# Side-chain changes in a minibinder against a nucleotidyl transferase domain

A phenylalanine on an accessible β-strand marked the centre of the site on the target, a nucleotidyl transferase domain-containing protein from Chromatiaceae. The starting design, an 82-residue minibinder, paired its third strand with that strand. All structures and mutational effects described here were computed, and none was measured experimentally.

Target sequence: MRIDDLLEQPPPGTAGALGLLRETLEQPFFVTNGDLLTKADFRKILDFHREEESDFTVGAVRYDISVPYGVLLQEDDHIKGIVEKPVYRHDVNAGIYLMNPELRQRIPKGQRTDMTDLMTTLLAEKKRLLTYPIIEYWLDIGRHPDLELARAEFDVHFGEG

Starting binder sequence: RRELLREILEILERHSPDGYGVGAVADRLVDDDDGEVVDLRLADDDDGFVFRVVFRVEDVYVINIFRINREQRREIEELLRR

Co-folded model of the target and the binder:
């Protein structure tokens, strides 16, 4: 195997790499971040994508921000309200994508393109972008603040547990 | 290609600050199934490097994309020169 056969030029970005694939894609295909731990069932995501006639399906994970204090609602120096220990709920991009094969053609050639750039383009074209809730174990290792917790959870979900 | 991928994933894990989870999706696809490793690519970019794996499981493709550092890139290049 020659080294030139494995090197891509120019650098493509996450979505840009899809535009450089030589394979003919005739079915929806997955793209995933490499530093992701999850028990998500990819077959269920595929079934959802097809049943809902999605163009582009994104895994979504619940991310809650808890404030362990009373939050002061202020206008200048005046207190206008108090919210005690609020929980702010978000659905965040899980780094798991499933897309129809023709969408590869929306990726600019020769330009670094990330998946969020592609999503912005598809939204502007009014494509059907849907979320699939990931309720199974999911962890973005690159952002986890406690390595020991990640190791313990890995054993419970993937290892000898 | 599968054995080459396994060696590359070991390189990524050795240089990862976290040590776990690097390529967990790719590891499962390598270990668990009839999936075929279709393509392995290494790319430079302005802020770093990308390693890409393409699997085919039946008629469905899965593209797994790693952002890698210069040390990982260098070791992968050395492995490929053999």

## Trial 1: R41Q

R41Q, in the binder's first strand, ranked better than the start and was kept. Arginine had hydrogen-bonded to the backbone of target D5 and lain against L6 and E8, whereas glutamine only grazed target L21 and R22. Binder D39 gained a salt bridge with target R22, and binder N64 gained hydrogen bonds to the target backbone. These gains may have outweighed the contacts lost.

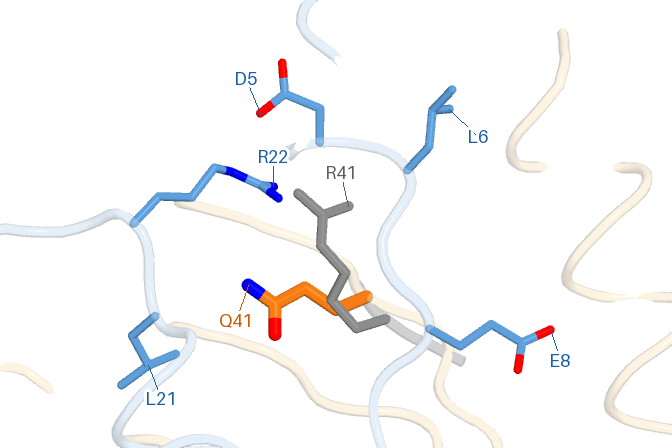
R41Q, with the old side chain in gray, the new one in orange, and target D5, L6, E8, L21 and R22 in blue. Only one of the repeated predictions is pictured each time, with dashes for its possible hydrogen bonds; the text counts only contacts that most of the models share.

## Trial 2: V38M, D47T, V60Q

Together, V38M, D47T and V60Q were predicted to bind worse and were dropped. Binder position 38 loosened from target E23, position 47 lost its salt bridge with target R112, and position 60 traded target F30 for L46. Polar glutamine may have suited the aromatic ring poorly, but no single cause was isolated.

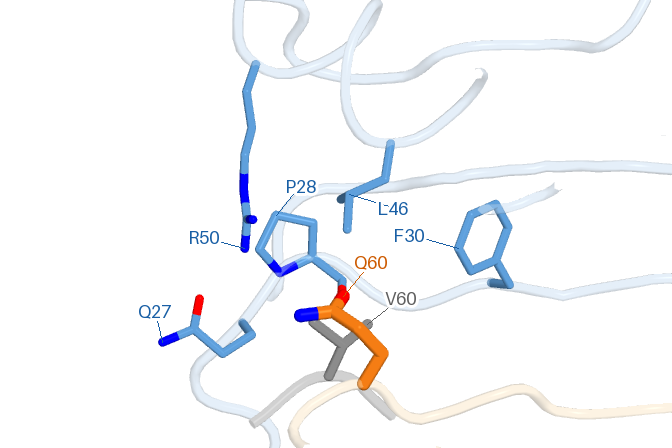
V60Q with target Q27, P28, F30, L46 and R50.

## Trial 3: D18R, V22Y, V60A, N64I

The predicted effect of D18R, V22Y, V60A and N64I was positive, and all were carried forward. Binder loop positions 18 and 22 still made only marginal contact. In the third strand, alanine stayed against target F30, while isoleucine kept contact with target T32 but gave up asparagine's hydrogen bonds. The binder shifted, and its Y61 extended the backbone pairing to target P28, a possible source of the group's advantage.

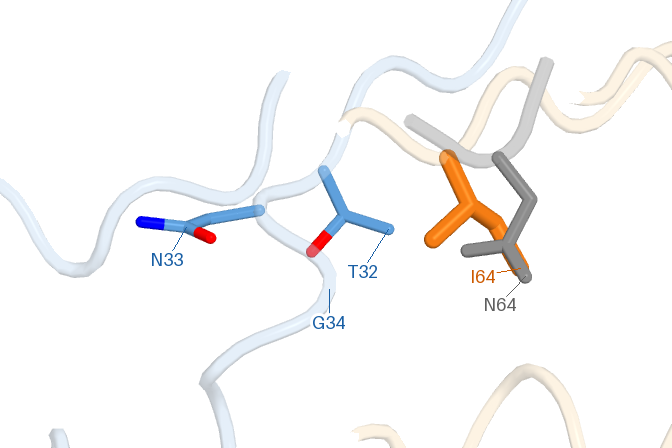
N64I beside target T32, N33 and G34.

## Trial 4: E58Q, I65L, L80I

The combination of E58Q, I65L and L80I ranked worse and was not kept. Binder loop position 58 lost a backbone hydrogen bond to target Q27. Leucine at binder position 65 preserved strand pairing but not the contact with target T14, perhaps because it branches differently from isoleucine. Position 80, in the binder's last helix, was peripheral throughout.

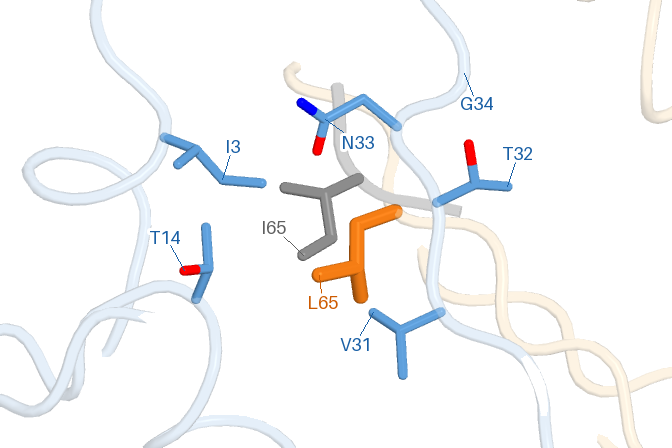
I65L with target I3, T14 and V31 to G34.

## Trial 5: I65A

On its own, I65A had a negative predicted effect, so isoleucine stayed. Backbone hydrogen bonds with target T32 and G34 survived, but the binder moved, and alanine met target L6 instead of T14. This suggested that the larger hydrophobic side chain helped seat this end of the strand.

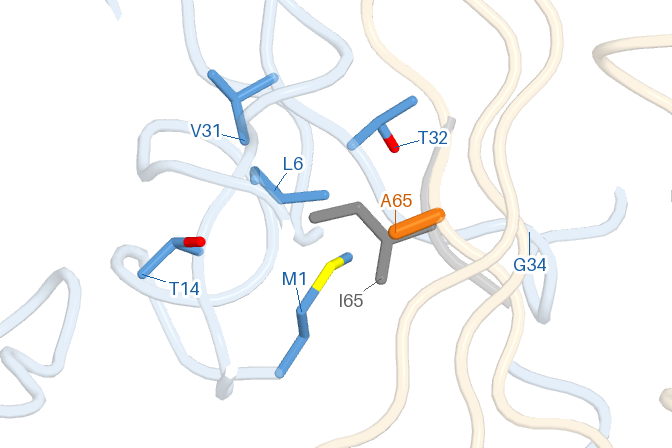
I65A with target L6, T14, T32 and G34.

## Trial 6: Y22H, Q41V, Y61F

With Y22H, Q41V and Y61F, the design was predicted to bind worse and was set aside. Binder Y61 had rested on target Q27 and F29. Phenylalanine instead met target E23 and L25 and lost the backbone pairing with P28. The new histidine brushed target F154, and the valine contacted target L6. Shorter pairing was a plausible cost, though Y61F could not be blamed alone.

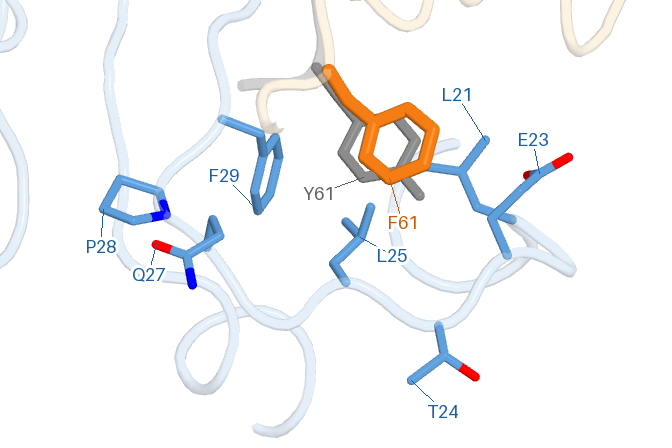
Y61F with target E23, L25, Q27, P28 and F29.

## Trial 7: E58P

E58P ranked better, giving a new best design so far. In the loop before the binder's third strand, this position's backbone hydrogen bond moved from target Q27 to R43. Binder D39 regained its salt bridge with target R22, and binder I63 its contact with target L21. Proline restricts the backbone and may have held the loop in a favorable shape.

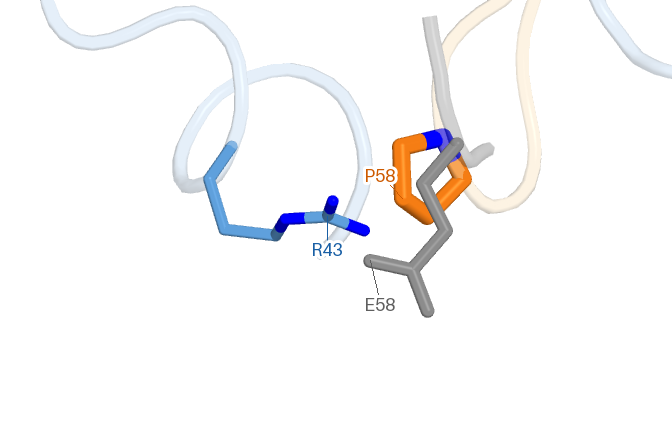
E58P beside target R43.

## Trial 8: R56N

R56N left the ranking about the same and was not adopted. This second-strand binder position exchanged a salt bridge with target E23 for a faint contact with Q27, while the binder aspartates pairing with target R112 changed. The E23 bridge therefore appeared dispensable.

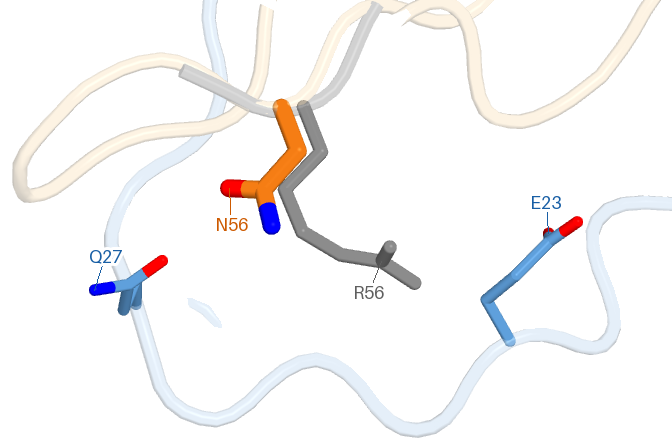
R56N with target E23 and Q27.

## Trial 9: Y20F

The predicted effect of Y20F was neutral, and tyrosine was retained. In this binder loop, phenylalanine kept the contact with target F154 and added L147, A150 and R151 on the same helix, while binder D39 lost its salt bridge. The shared aromatic ring seemed to matter more than the hydroxyl.

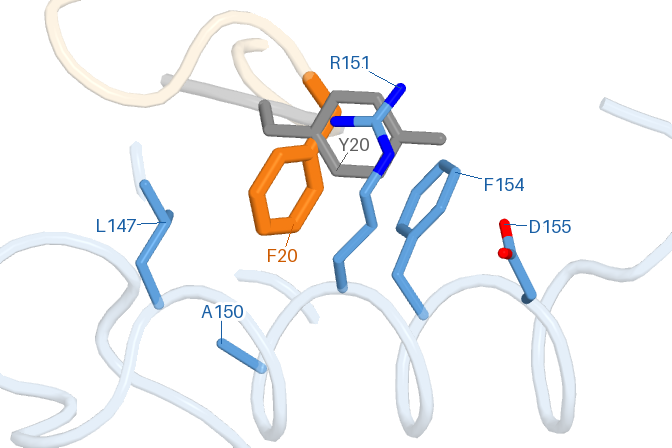
Y20F with target L147, A150, R151, F154 and D155.

## Trial 10: I63Q

The I63Q variant was predicted to bind worse and was discarded. Isoleucine, in the middle of the binder's third strand, had nestled among target L18, L21, F29 and V31. Glutamine kept the strand pairing and hydrogen-bonded to the backbone of target T14, but lost contact with the leucines. The new bond apparently did not repay placing a polar amide in a hydrophobic pocket.

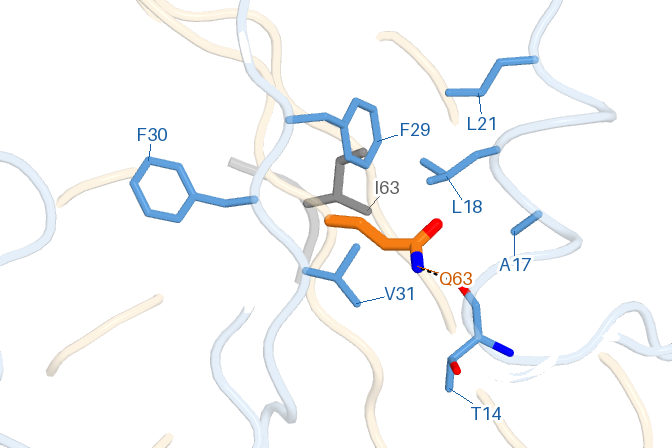
I63Q with target T14, L18, L21, F29 and V31.

## Trial 11: A60M

A60M ranked about level with the best design so far and was not kept. Methionine retained alanine's contact with target F30 and also reached F42, R43 and L46, while binder R56 lost its salt bridge. There seemed to be room for a longer nonpolar side chain, but no net reward for filling it.

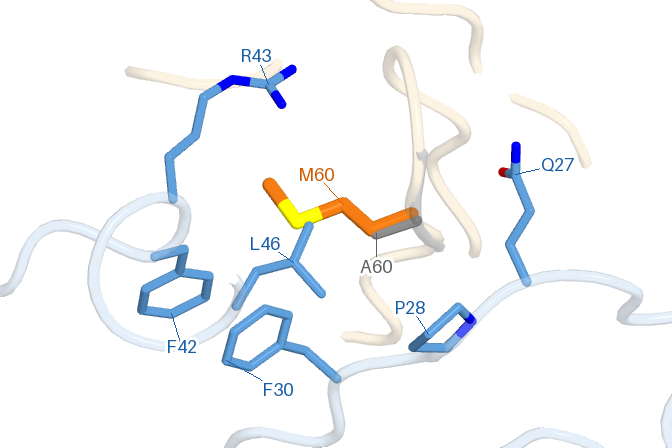
A60M with target F30, F42, R43 and L46.

## Trial 12: Y22F

Predicted binding was essentially unchanged by Y22F, so tyrosine remained. Either ring lay against target D35 from this binder loop, and no other contacts changed, suggesting that the hydroxyl contributed little.

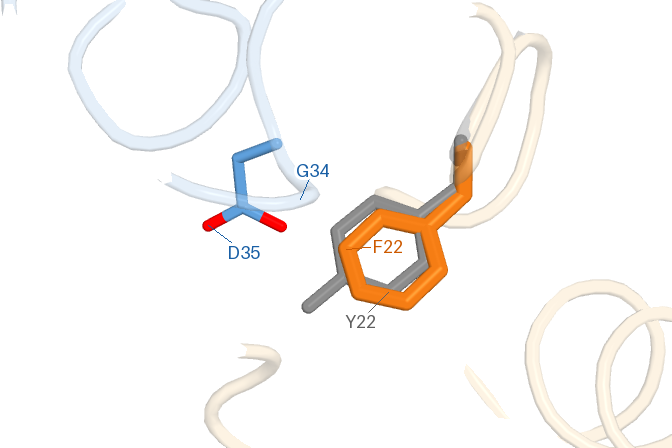
Y22F beside target G34 and D35.

## Trial 13: D46E, R52I, I63V

D46E, R52I and I63V together ranked better and were carried forward. At binder position 52, in the second strand, arginine had contacted target A17, whereas isoleucine met L21. Valine at binder position 63 also touched that leucine and kept the strand pairing, but lost target L18, F29 and V31. Binder positions 45 and 46 lost their salt bridges with target R112.

Replacing a charged side chain with a hydrophobic one beside target L21 may have outweighed these losses, but the mutations were not tested separately.

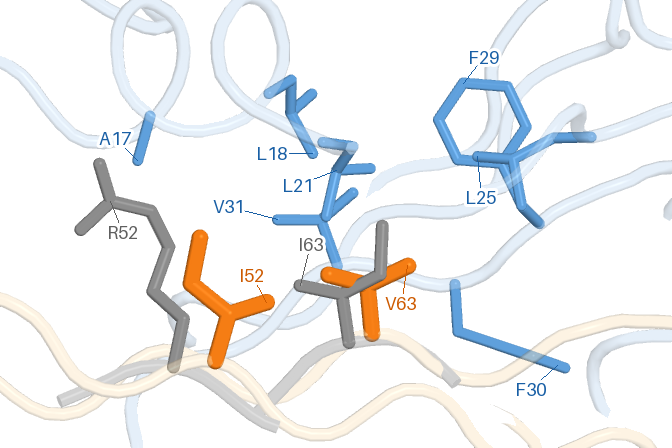
I63V and R52I with target A17, L18, L21, F29 and V31.

## Trial 14: V38H

V38H made no appreciable difference to the ranking and was left out. Like valine, histidine in the binder's first strand lay against target E23, and it added a hydrogen bond to that residue. Competition from water may have limited the value of this bond.

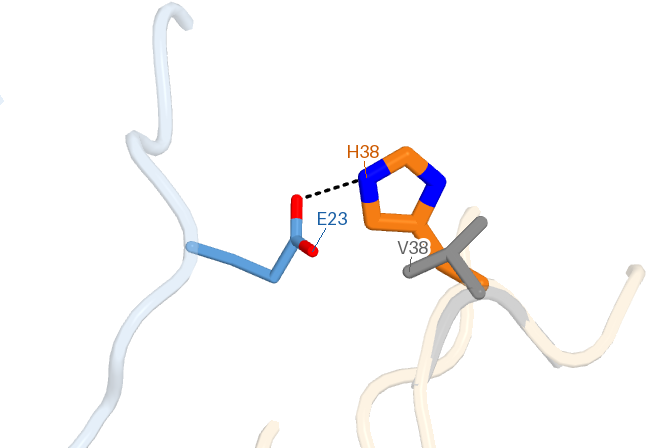
V38H beside target E23.

## Trial 15: D39S

D39S had a neutral predicted effect and was not adopted. The binder's first-strand aspartate had formed a salt bridge with target R22 while sitting near the negatively charged target E23. Serine simply rested against E23, so the losses of attraction and repulsion may have cancelled.

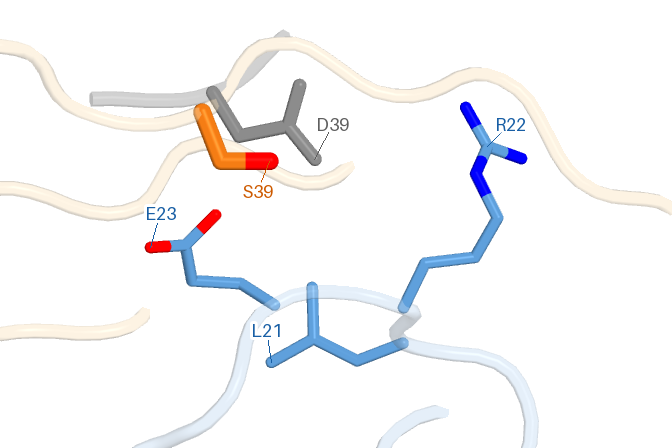
D39S with target L21, R22 and E23.

## The best design and what the target favored

The design from trial 13 was the best overall. It ranked far better than the start, with a confidently predicted interface, and carried D18R, V22Y, R41Q, D46E, R52I, E58P, V60A, I63V and N64I.

Final binder sequence: RRELLREILEILERHSPRGYGYGAVADRLVDDDDGEVVDLQLADDEDGFVFIVVFRVPDAYVVIIFRINREQRREIEELLRR

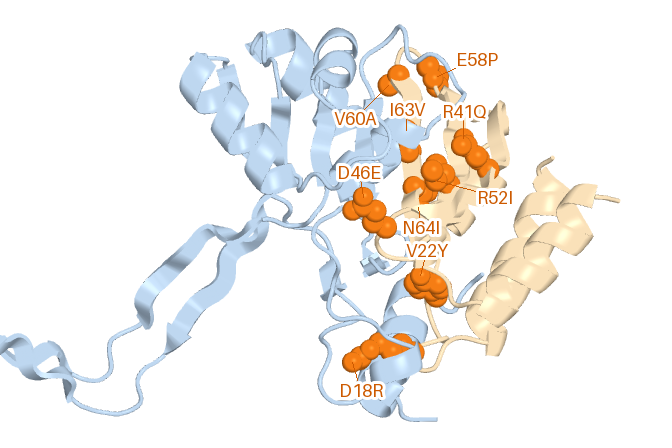
The whole final complex, with the target in pale blue, the binder in pale orange and side chains that differ from the start as orange spheres.

The predictions favored an interface built on backbone pairing between binder positions 61, 63 and 65 and target P28, F30, T32 and G34. Along that binder strand, the clearest preferences were for a hydrophobic residue at 63, either isoleucine or valine, and for isoleucine at 65. Position 60 accepted small or long nonpolar side chains against target F30. Glutamine at binder position 41 and proline at 58 each helped alone, whereas support for isoleucine at 52 and 64 and tyrosine at 61 came only from combined mutations.

At the edges, binder positions 20 and 22 accepted tyrosine or phenylalanine, and the individual polar contacts tested at 38, 39 and 56 mattered little. The predictions argued against glutamine at binder position 63 and alanine at 65 and, less certainly, against glutamine at 60 or changes that shortened the strand pairing.